The binder in this post covers a largely helical patch on a DUF6547 family protein from Verrucomicrobiota. Acidic side chains line part of that surface, on a helix and a nearby loop, and beside them a tyrosine and a tryptophan offer broad aromatic faces to pack against. The binder is an 80-residue helical miniprotein.

Target sequence: MSTPLQLYKKLLDGLVSIRTDVLGMWIRDRGWPELPENQKFNELLAQLTPEQREVVADIAAQARDGGIHDALVHLHDQICIDGLRLVQNGIELPVEPFDTQLYWDWTARCLGADWPDEQPQTTHLDGNSTRHEQMVDAVPKD

Starting binder: MTLSELASKAVNEFPDFKLLVKRFAKGLLTKKKFLKKVKMFVEMNAKVGLPEGRLKELEKLEELIKENWGEFKEYVRKNR

Here is the predicted structure of the unmutated complex.
């Protein structure tokens, strides 16, 4: 049975994996499937150099990443503001388990960063990783 | 640029920063947690390659928020 933290990691890593896209391959190489509704896209591609196709494919990839990012921002807003909770097989996923925002964790994983609790060289994190460390500038509130 | 001008620009340009300010304004983040998340916001934008001039604006914004906390709280109150 997966822990709540394992389900959280799996959700976000799953969203990293969907960034692999057929669209980039179509733009760079094969074109869209040969259907009437796609003719305008293939007509444009026929006018482009391979270098220009690479730029268009990169733009499409950025648009897809932007869409995922913005959806995660919206989802995080609903979780943090409106009480939305994600539940899988009766197990509620944690809210901000690393004290980070949902889309920040996704972005960090897209960039190849390890999960914070799986970082190499965590030599002094045993008891200390569960302690709340005081900020030097903790001051009374007015 | 002033604290207010930099904050407003960032709120308008960055949906994730706008959310941080919104959570703070609603009392859902302590000062400590808010400032930690602002630091992470700046760091994440550096990692994704935000242009240097824009990144310097975010770094300055973080600095001004930390050094002028009362002014920032008034900005949030005024712009609810």
């Amino acid at each position: 049975m997966s822990t709540p933290l394992q389900l959280y990691k799996k959700l976000l890593d799953g969203l990293v994996s969907i960034r692999t896209d057929v669209l980039g391959m179509w733009i760079r190489d094969r074109g869209w499937p040969e259907l009437p509704e796609n003719q305008k896209f293939n007509e444009l591609l026929a006018q482009l150099t391979p270098e220009q196709r690479e730029v268009v494919a990169d733009i499409a990839a950025q648009a897809r990443d932007g869409g995922i990012h913005d959806a995660l921002v919206h989802l995080h807003d609903q979780i943090c503001i409106d009480g939305l909770r994600l539940v899988q097989n009766g197990i509620e996923l944690p809210v901000e388990p690393f004290d980070t925002q949902l889309y920040w964790d996704w972005t960090a994983r897209c960039l190849g960063a390890d999960w914070p609790d799986e970082q190499p060289q965590t030599t002094h994190l045993d008891g200390n990783s569960t302690r709340h460390e005081q900020m030097v500038d903790a001051v009374p509130k007015d | 640029m002033t604290l207010s001008e930099l904050a407003s620009k960032a709120v308008n340009e960055f949906p994730d920063f706008k959310l941080l300010v919104k959570r703070f304004a609603k009392g859902l983040l302590t000062k400590k947690k808010f400032l930690k998340k602002v630091k992470m916001f700046v760091e994440m934008n550096a990692k994704v390659g935000l242009p240097e001039g824009r990144l310097k604006e975010l770094e300055k914004l973080e600095e001004l928020i930390k050094e002028n906390w009362g002014e920032f709280k008034e900005y949030v109150r005024k712009n609810r």

Every structure and every effect on binding here is a computational model's informed guess, and none has been measured.

The binder meets the target with helices 2 and 3. On helix 2, Lys22 and Arg23 form salt bridges with target Asp77 and Glu96. On helix 3, Lys36 and Lys37 face the acidic loop around target Asp99, while Met40, Phe41 and Met44 gather around target Trp104. Each step mutates the parent sequence, meaning the best design so far. Residues belong to the binder unless marked as the target's.

## Step 1: M40Q and V48I

On helix 3, Met40 rests against target Thr100 and Trp104, and Val48 grazes target Thr107 and Leu111. What do M40Q and V48I do?

Result: Predicted binding is essentially unchanged, and the parent sequence stays. Gln40 still meets target Trp104 and hydrogen bonds to the backbone of target Asp99, perhaps offsetting some lost packing. Ile48 remains as peripheral as the valine.

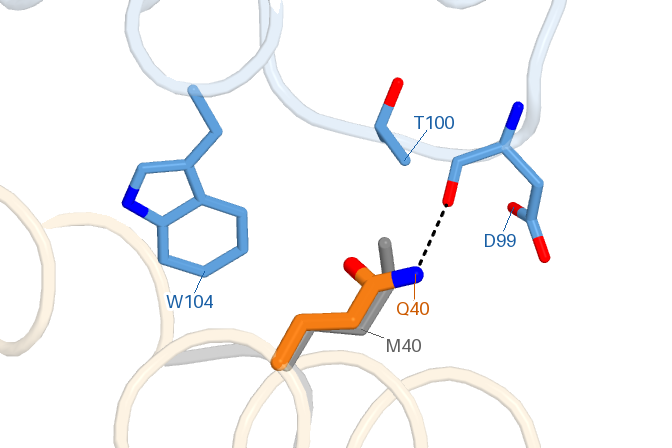
M40Q beside target Asp99, Thr100 and Trp104, with the old side chain in gray, the new one in orange and target residues in blue. Only one of the repeated predictions is pictured each time, with dashes for its possible hydrogen bonds; the text goes by what most predictions agree on, which may be fewer bonds.

## Step 2: D16T, K33Q and M40D

Asp16, on helix 2, touches target Tyr103 and hydrogen bonds to target Trp104. Lys33 brushes target Asp99, and Met40 lies against target Thr100 and Trp104. How do D16T, K33Q and M40D fare together?

Result: Predicted binding is improved, and all three join the parent sequence. Thr16 packs against both target aromatics, while Gln33 and Asp40 make no lasting contact. Threonine may suit those rings better than a charged aspartate, but this step cannot apportion the credit.

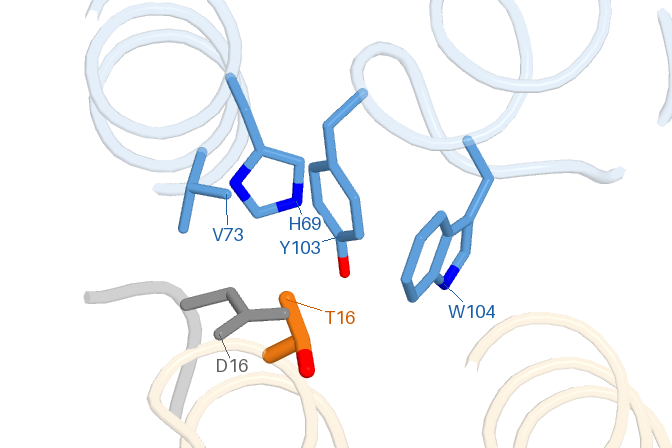
D16T with target His69, Val73, Tyr103 and Trp104.

## Step 3: K22E and V48W

Lys22 pairs with target Asp77 and leans on target Ile81, while Val48 sits at the fringe near target Thr107 and Leu111. What follows from K22E and V48W?

Result: The modelled interaction gets far weaker, and the binder can no longer be placed reliably. Glutamate would probably repel target Asp77, and the bulky tryptophan may add crowding. Neither is kept.

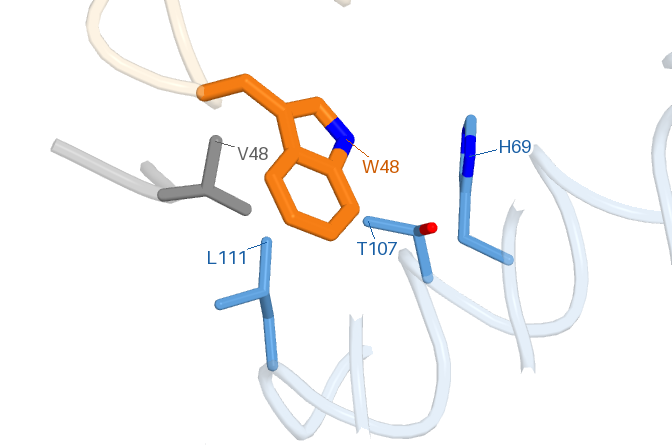
V48W near target His69, Thr107 and Leu111.

## Step 4: R23L, A25D and K26G

Along helix 2, Arg23 bridges to target Glu96 and touches target Cys80, Ala25 has no stable partner, and Lys26 rests on target Ile81. What happens with R23L, A25D and K26G?

Result: Predicted affinity decreases sharply, with no trustworthy bound arrangement, so the set is dropped. Leucine cannot form the salt bridge, glycine tends to loosen helices, and the binder becomes more negative beside an acidic surface. Any of these could contribute.

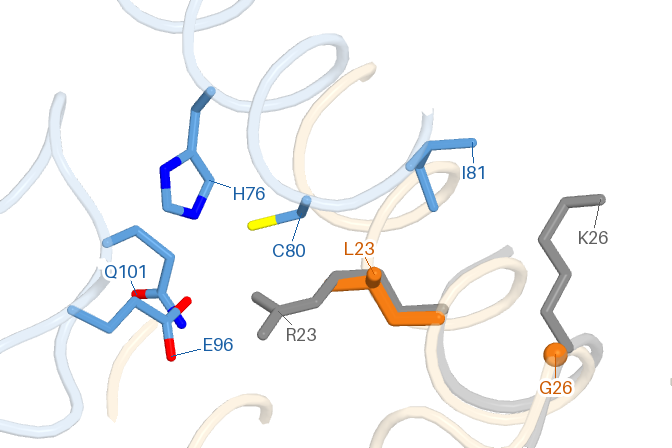
R23L and K26G, laid onto the parent's pose, near target Cys80, Ile81 and Glu96.

## Step 5: K73R

Lys73, on helix 5, makes no sustained contact with the target. Does K73R matter?

Result: Predicted binding stays about level, and the lysine remains. Arg73 preserves the charge and only skims target Ala138 and Val139, apparently too lightly to count.

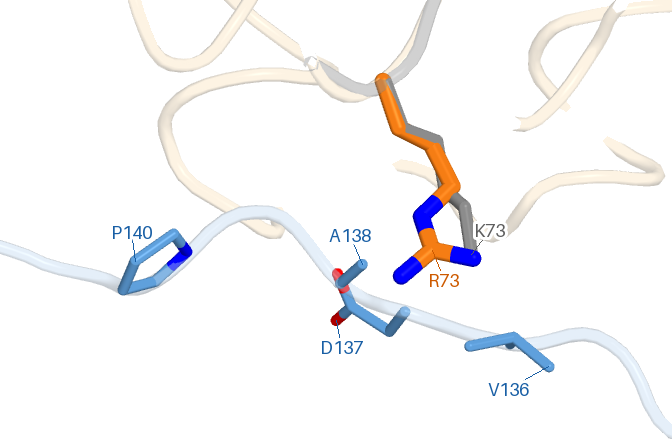
K73R near target Val136, Asp137, Ala138 and Pro140.

## Step 6: K31R

Lys31 lies on helix 3 without a regular partner on the target. What does the same exchange, K31R, do here?

Result: The modelled interaction is about as strong as before, so the parent sequence stands. Arg31 does reach target Asp137, a reminder that an added contact need not bring a predicted gain.

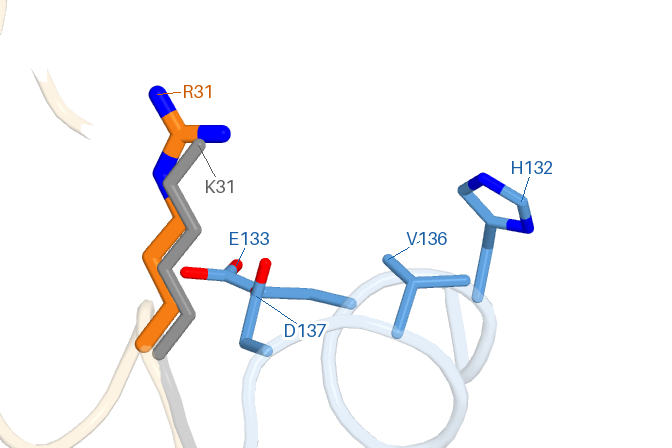
K31R with target His132, Glu133, Val136 and Asp137.

## Step 7: K22N, K73L and R77L

Lys22 engages target Asp77 and Ile81, whereas Lys73 and Arg77 on helix 5 have no consistent contacts. How does the binder respond to K22N, K73L and R77L?

Result: The combination is predicted to impair binding severely and is discarded. No dependable complex emerges. As in step 3, losing the Lys22 salt bridge is a plausible cause, though neither step tests it alone.

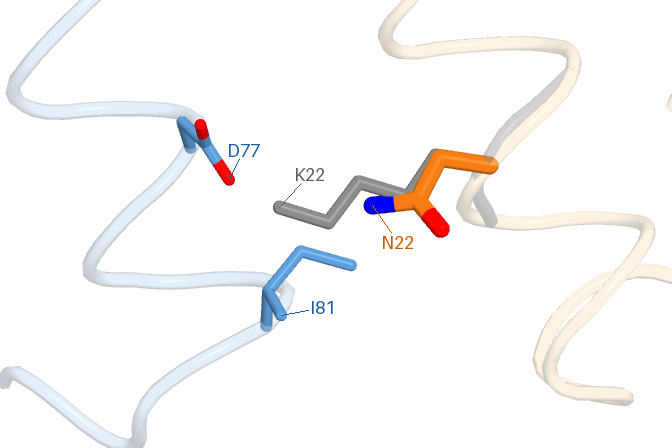
K22N, laid onto the parent's pose, beside target Asp77 and Ile81.

## Step 8: T16V

Thr16 sits against target Tyr103 and Trp104. What happens when T16V swaps its hydroxyl for a methyl group?

Result: Predicted binding is reduced, and threonine stays. Val16 holds on to target Tyr103 but loses target Trp104, and contacts gained by Arg23 and Asp40 do not compensate. Since the side chains are nearly the same shape, the hydroxyl seems useful here.

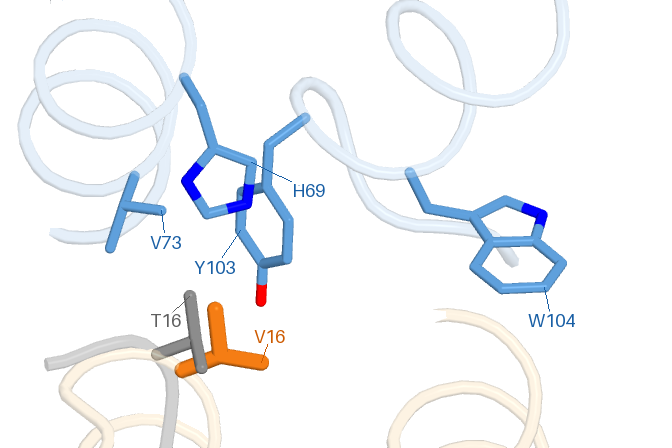
T16V among target His69, Val73, Tyr103 and Trp104.

## Step 9: L28N and K47I

Leu28, in the loop after helix 2, lightly touches target Cys80 and Ile81. Lys47, on helix 3, just reaches target Leu111. What comes of L28N with K47I?

Result: Predicted affinity decreases, and the pair is set aside. The binder shifts, bringing Ile47 onto target Trp104 and Thr16 onto target Val73, while Lys37 leaves target Gln101. Asn28 stays marginal. These contacts do not reveal which mutation is responsible.

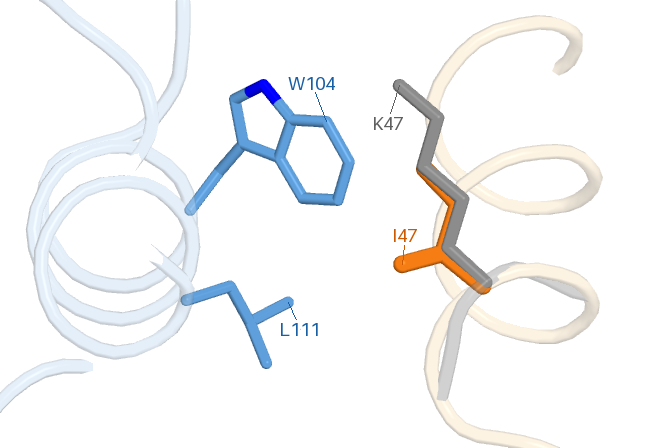
K47I near target Trp104 and Leu111, with the old binder laid onto the new pose.

## Step 10: A7I and E43L

Neither Ala7 on helix 1 nor Glu43 on helix 3 keeps contact with the target. Do A7I and E43L make a difference?

Result: The modelled interaction gets stronger, and both enter the parent sequence. Neither new side chain steadily touches the target, so contacts do not explain the gain. Better packing within the binder, or less negative charge near an acidic target, are possibilities.

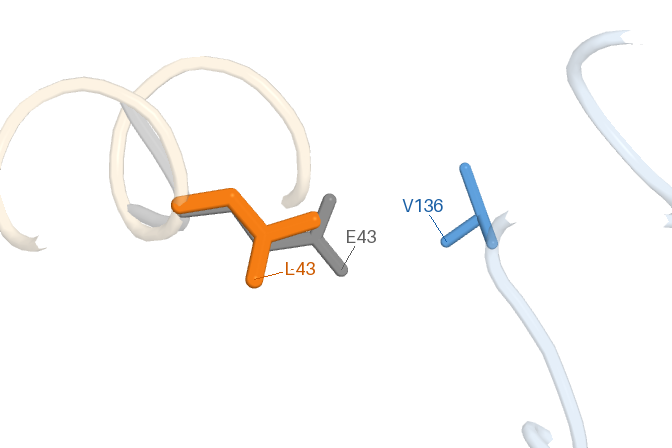
E43L near target Val136, with the old binder laid onto the new pose.

## Step 11: K47I

Lys47 still only grazes target Leu111. What does K47I do alone, in a parent sequence carrying Ile7 and Leu43?

Result: The mutation is predicted to improve binding and is carried forward. The binder shifts, with Ile47 settling on target Met135 and Val139 and Leu43 on target Val136. Asp40 gains packing and a backbone hydrogen bond with target Trp104, while Thr16 lets go of that ring.

Covering this hydrophobic patch probably outweighs the contacts given up. The contrast with step 9 could reflect the presence of Ile7 and Leu43, the absence of L28N, or both.

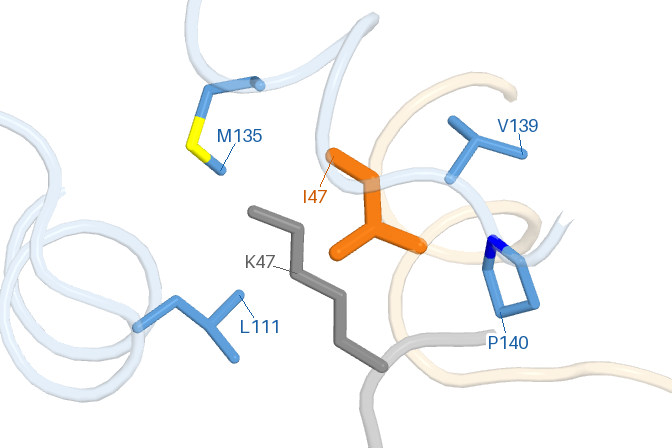
K47I with target Leu111, Met135, Val139 and Pro140.

## Step 12: T16D and D40E

Thr16 now rests on target Val73 and Tyr103, and Asp40 has its packing and backbone hydrogen bond with target Trp104. What is the effect of T16D and D40E?

Result: Predicted binding is reduced, so neither is adopted. Asp16 loses target Val73, a poor partner for a charge. Glu40 touches target Trp104 and His132 but lacks the backbone hydrogen bond. Either mutation could account for the decline.

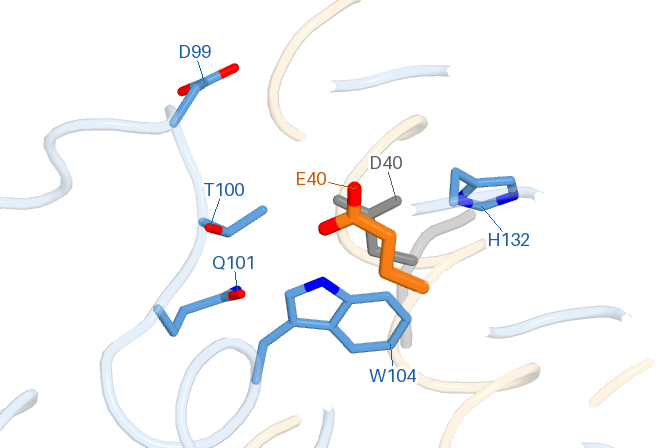
D40E near target Asp99, Trp104 and His132.

## Step 13: L20M and I47V

Leu20, on helix 2, has only a glancing contact with target Gln101, while Ile47 covers target Met135 and Val139. How do L20M and I47V play out?

Result: Predicted affinity decreases steeply, and the parent sequence is retained. Met20 behaves much like the leucine, but Val47 leaves the patch and merely brushes target Leu111. Leu43 also loses target Val136, and hydrogen bonds at Lys36 and Asp40 disappear. Valine may be too short to hold helix 3 in place, although L20M could share the blame.

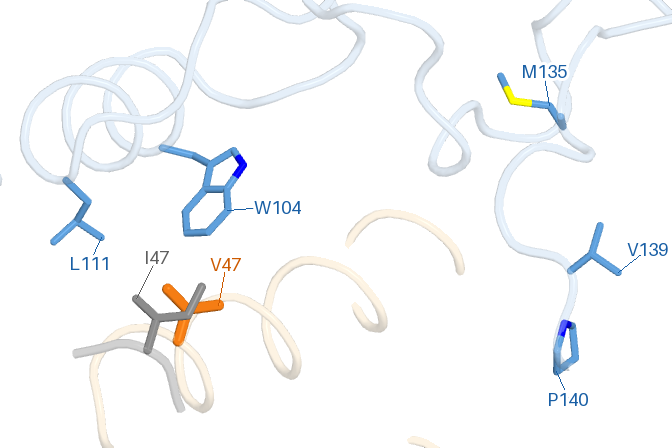
I47V with target Leu111, Met135 and Val139.

## Step 14: L28K and M44F

Leu28 skirts target Cys80 and Ile81, and Met44 nestles among target Trp104, Thr107 and Met135. What about L28K with M44F?

Result: The modelled interaction gets weaker, and both are left behind. Lys28 packs more fully against target Cys80 and Ile81. Phe44 trades target Met135 for Tyr103, while Leu43 and Ala46 lose target Val136 and Val139. A rigid ring may fit less well than flexible methionine, though its effect is not isolated.

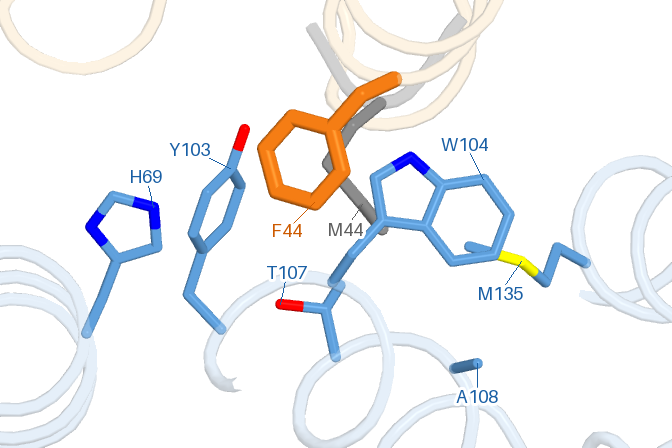
M44F among target Tyr103, Trp104, Thr107 and Met135.

## Step 15: R23K and I47M

Arg23 contacts target Cys80 and pairs with target Glu96, and Ile47 lies on target Met135 and Val139. Where do R23K and I47M lead?

Result: Predicted binding is greatly reduced, and the pair is rejected. Lys23 preserves the arginine's contacts, but Met47 keeps only target Val139. Asp40 gains target His132 while losing its backbone hydrogen bond with target Trp104, and Leu19 leaves target His76. Isoleucine's branched shape may matter, but a cost from R23K cannot be excluded.

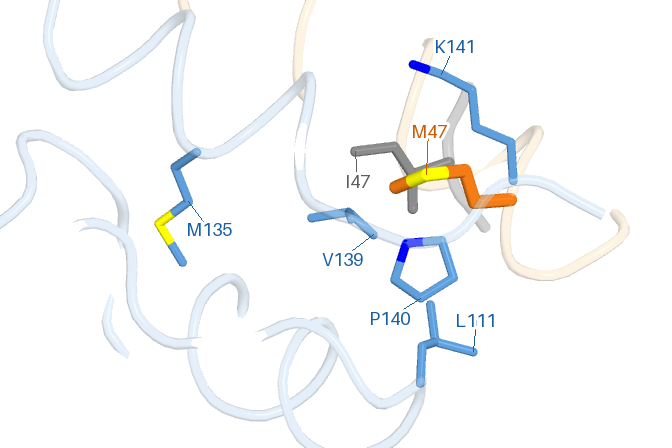
I47M near target Met135, Val139 and Pro140.

## Step 16: M44V

Met44 spans target Trp104, Thr107 and Met135. What does M44V do by itself?

Result: It is predicted to impair binding heavily, so methionine stays. Val44 reaches only target Trp104, while Ala46 loses target Val139 and Leu19 loses target His76. Together with step 14, this suggests that the site needs both length and flexibility.

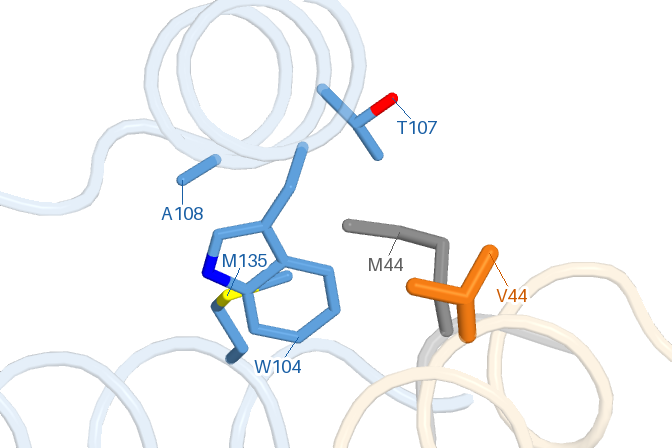
M44V with target Trp104, Thr107, Ala108 and Met135.

## Step 17: T16S, R23Y and V48N

Thr16 meets target Val73 and Tyr103, Arg23 engages target Cys80 and Glu96, and Val48 now has no persistent contact. How do T16S, R23Y and V48N fare?

Result: The modelled interaction gets much weaker, leaving the binder's position uncertain, and none is kept. As in step 4, position 23 can no longer form a salt bridge with target Glu96. That is a likely contributor, but the other mutations may also matter.

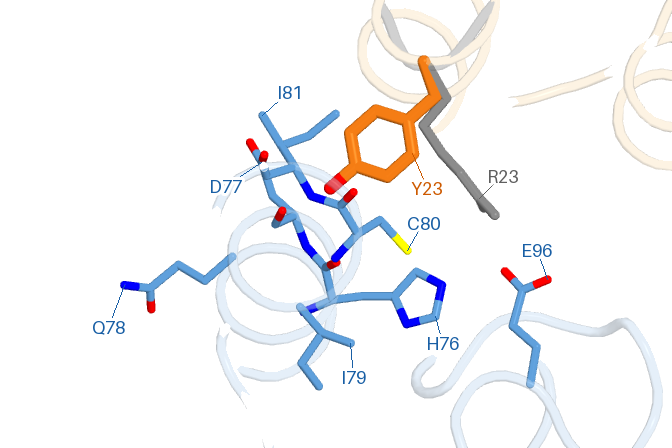
R23Y, laid onto the parent's pose, near target His76, Cys80 and Glu96.

## Step 18: A46Q

Ala46, on helix 3, touches target Val139. What changes with the longer, polar side chain of A46Q?

Result: Predicted binding is practically unchanged, and alanine remains. Gln46 finds no stable partner, and target Val136 is met by Ile47 in place of Leu43. The alanine's contact appears dispensable.

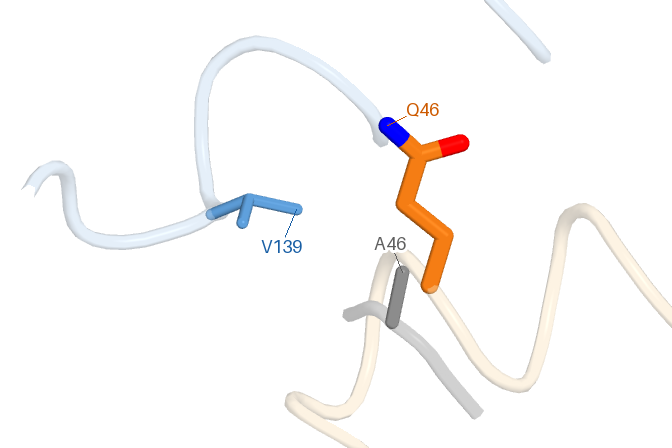
A46Q beside target Val139.

## What this target wants

The best design comes from step 11 and carries A7I, D16T, K33Q, M40D, E43L and K47I. Its predicted binding is greatly improved over the start, and its interface is modelled with confidence.

Final binder: MTLSELISKAVNEFPTFKLLVKRFAKGLLTKKQFLKKVKDFVLMNAIVGLPEGRLKELEKLEELIKENWGEFKEYVRKNR

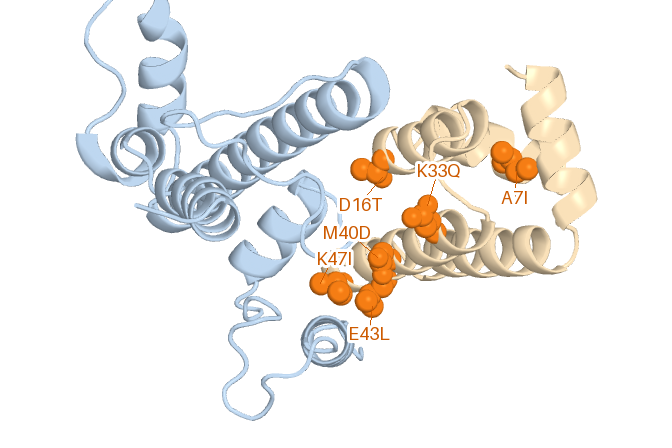
The final complex, with the target in pale blue, the binder in pale orange and side chains that differ from the start as orange spheres.

The predictions favor positive side chains facing the target's acids: Lys22 at target Asp77, Arg23 at target Glu96, and Lys36 and Lys37 around target Asp99. Every variant that altered position 22 or 23 has much lower predicted affinity, although each carries other mutations too. Leu19 and Lys26 add packing along the neighboring target helix. At position 16, small, polar threonine is preferred to valine beside target Tyr103.

On helix 3, the predictions favor hydrophobic side chains of particular shapes. Long, flexible Met44 links target Trp104 to Met135, Ile47 covers target Met135 and Val139, and Leu43 meets target Val136, with Asp40 lying against target Trp104. Position 46 is more forgiving, as are positions 31 and 73 when arginine replaces lysine.

The modelled results argue against stripping positive charge from helix 2, shortening Met44, or assuming that one hydrophobic residue can stand in for another at positions 44 and 47.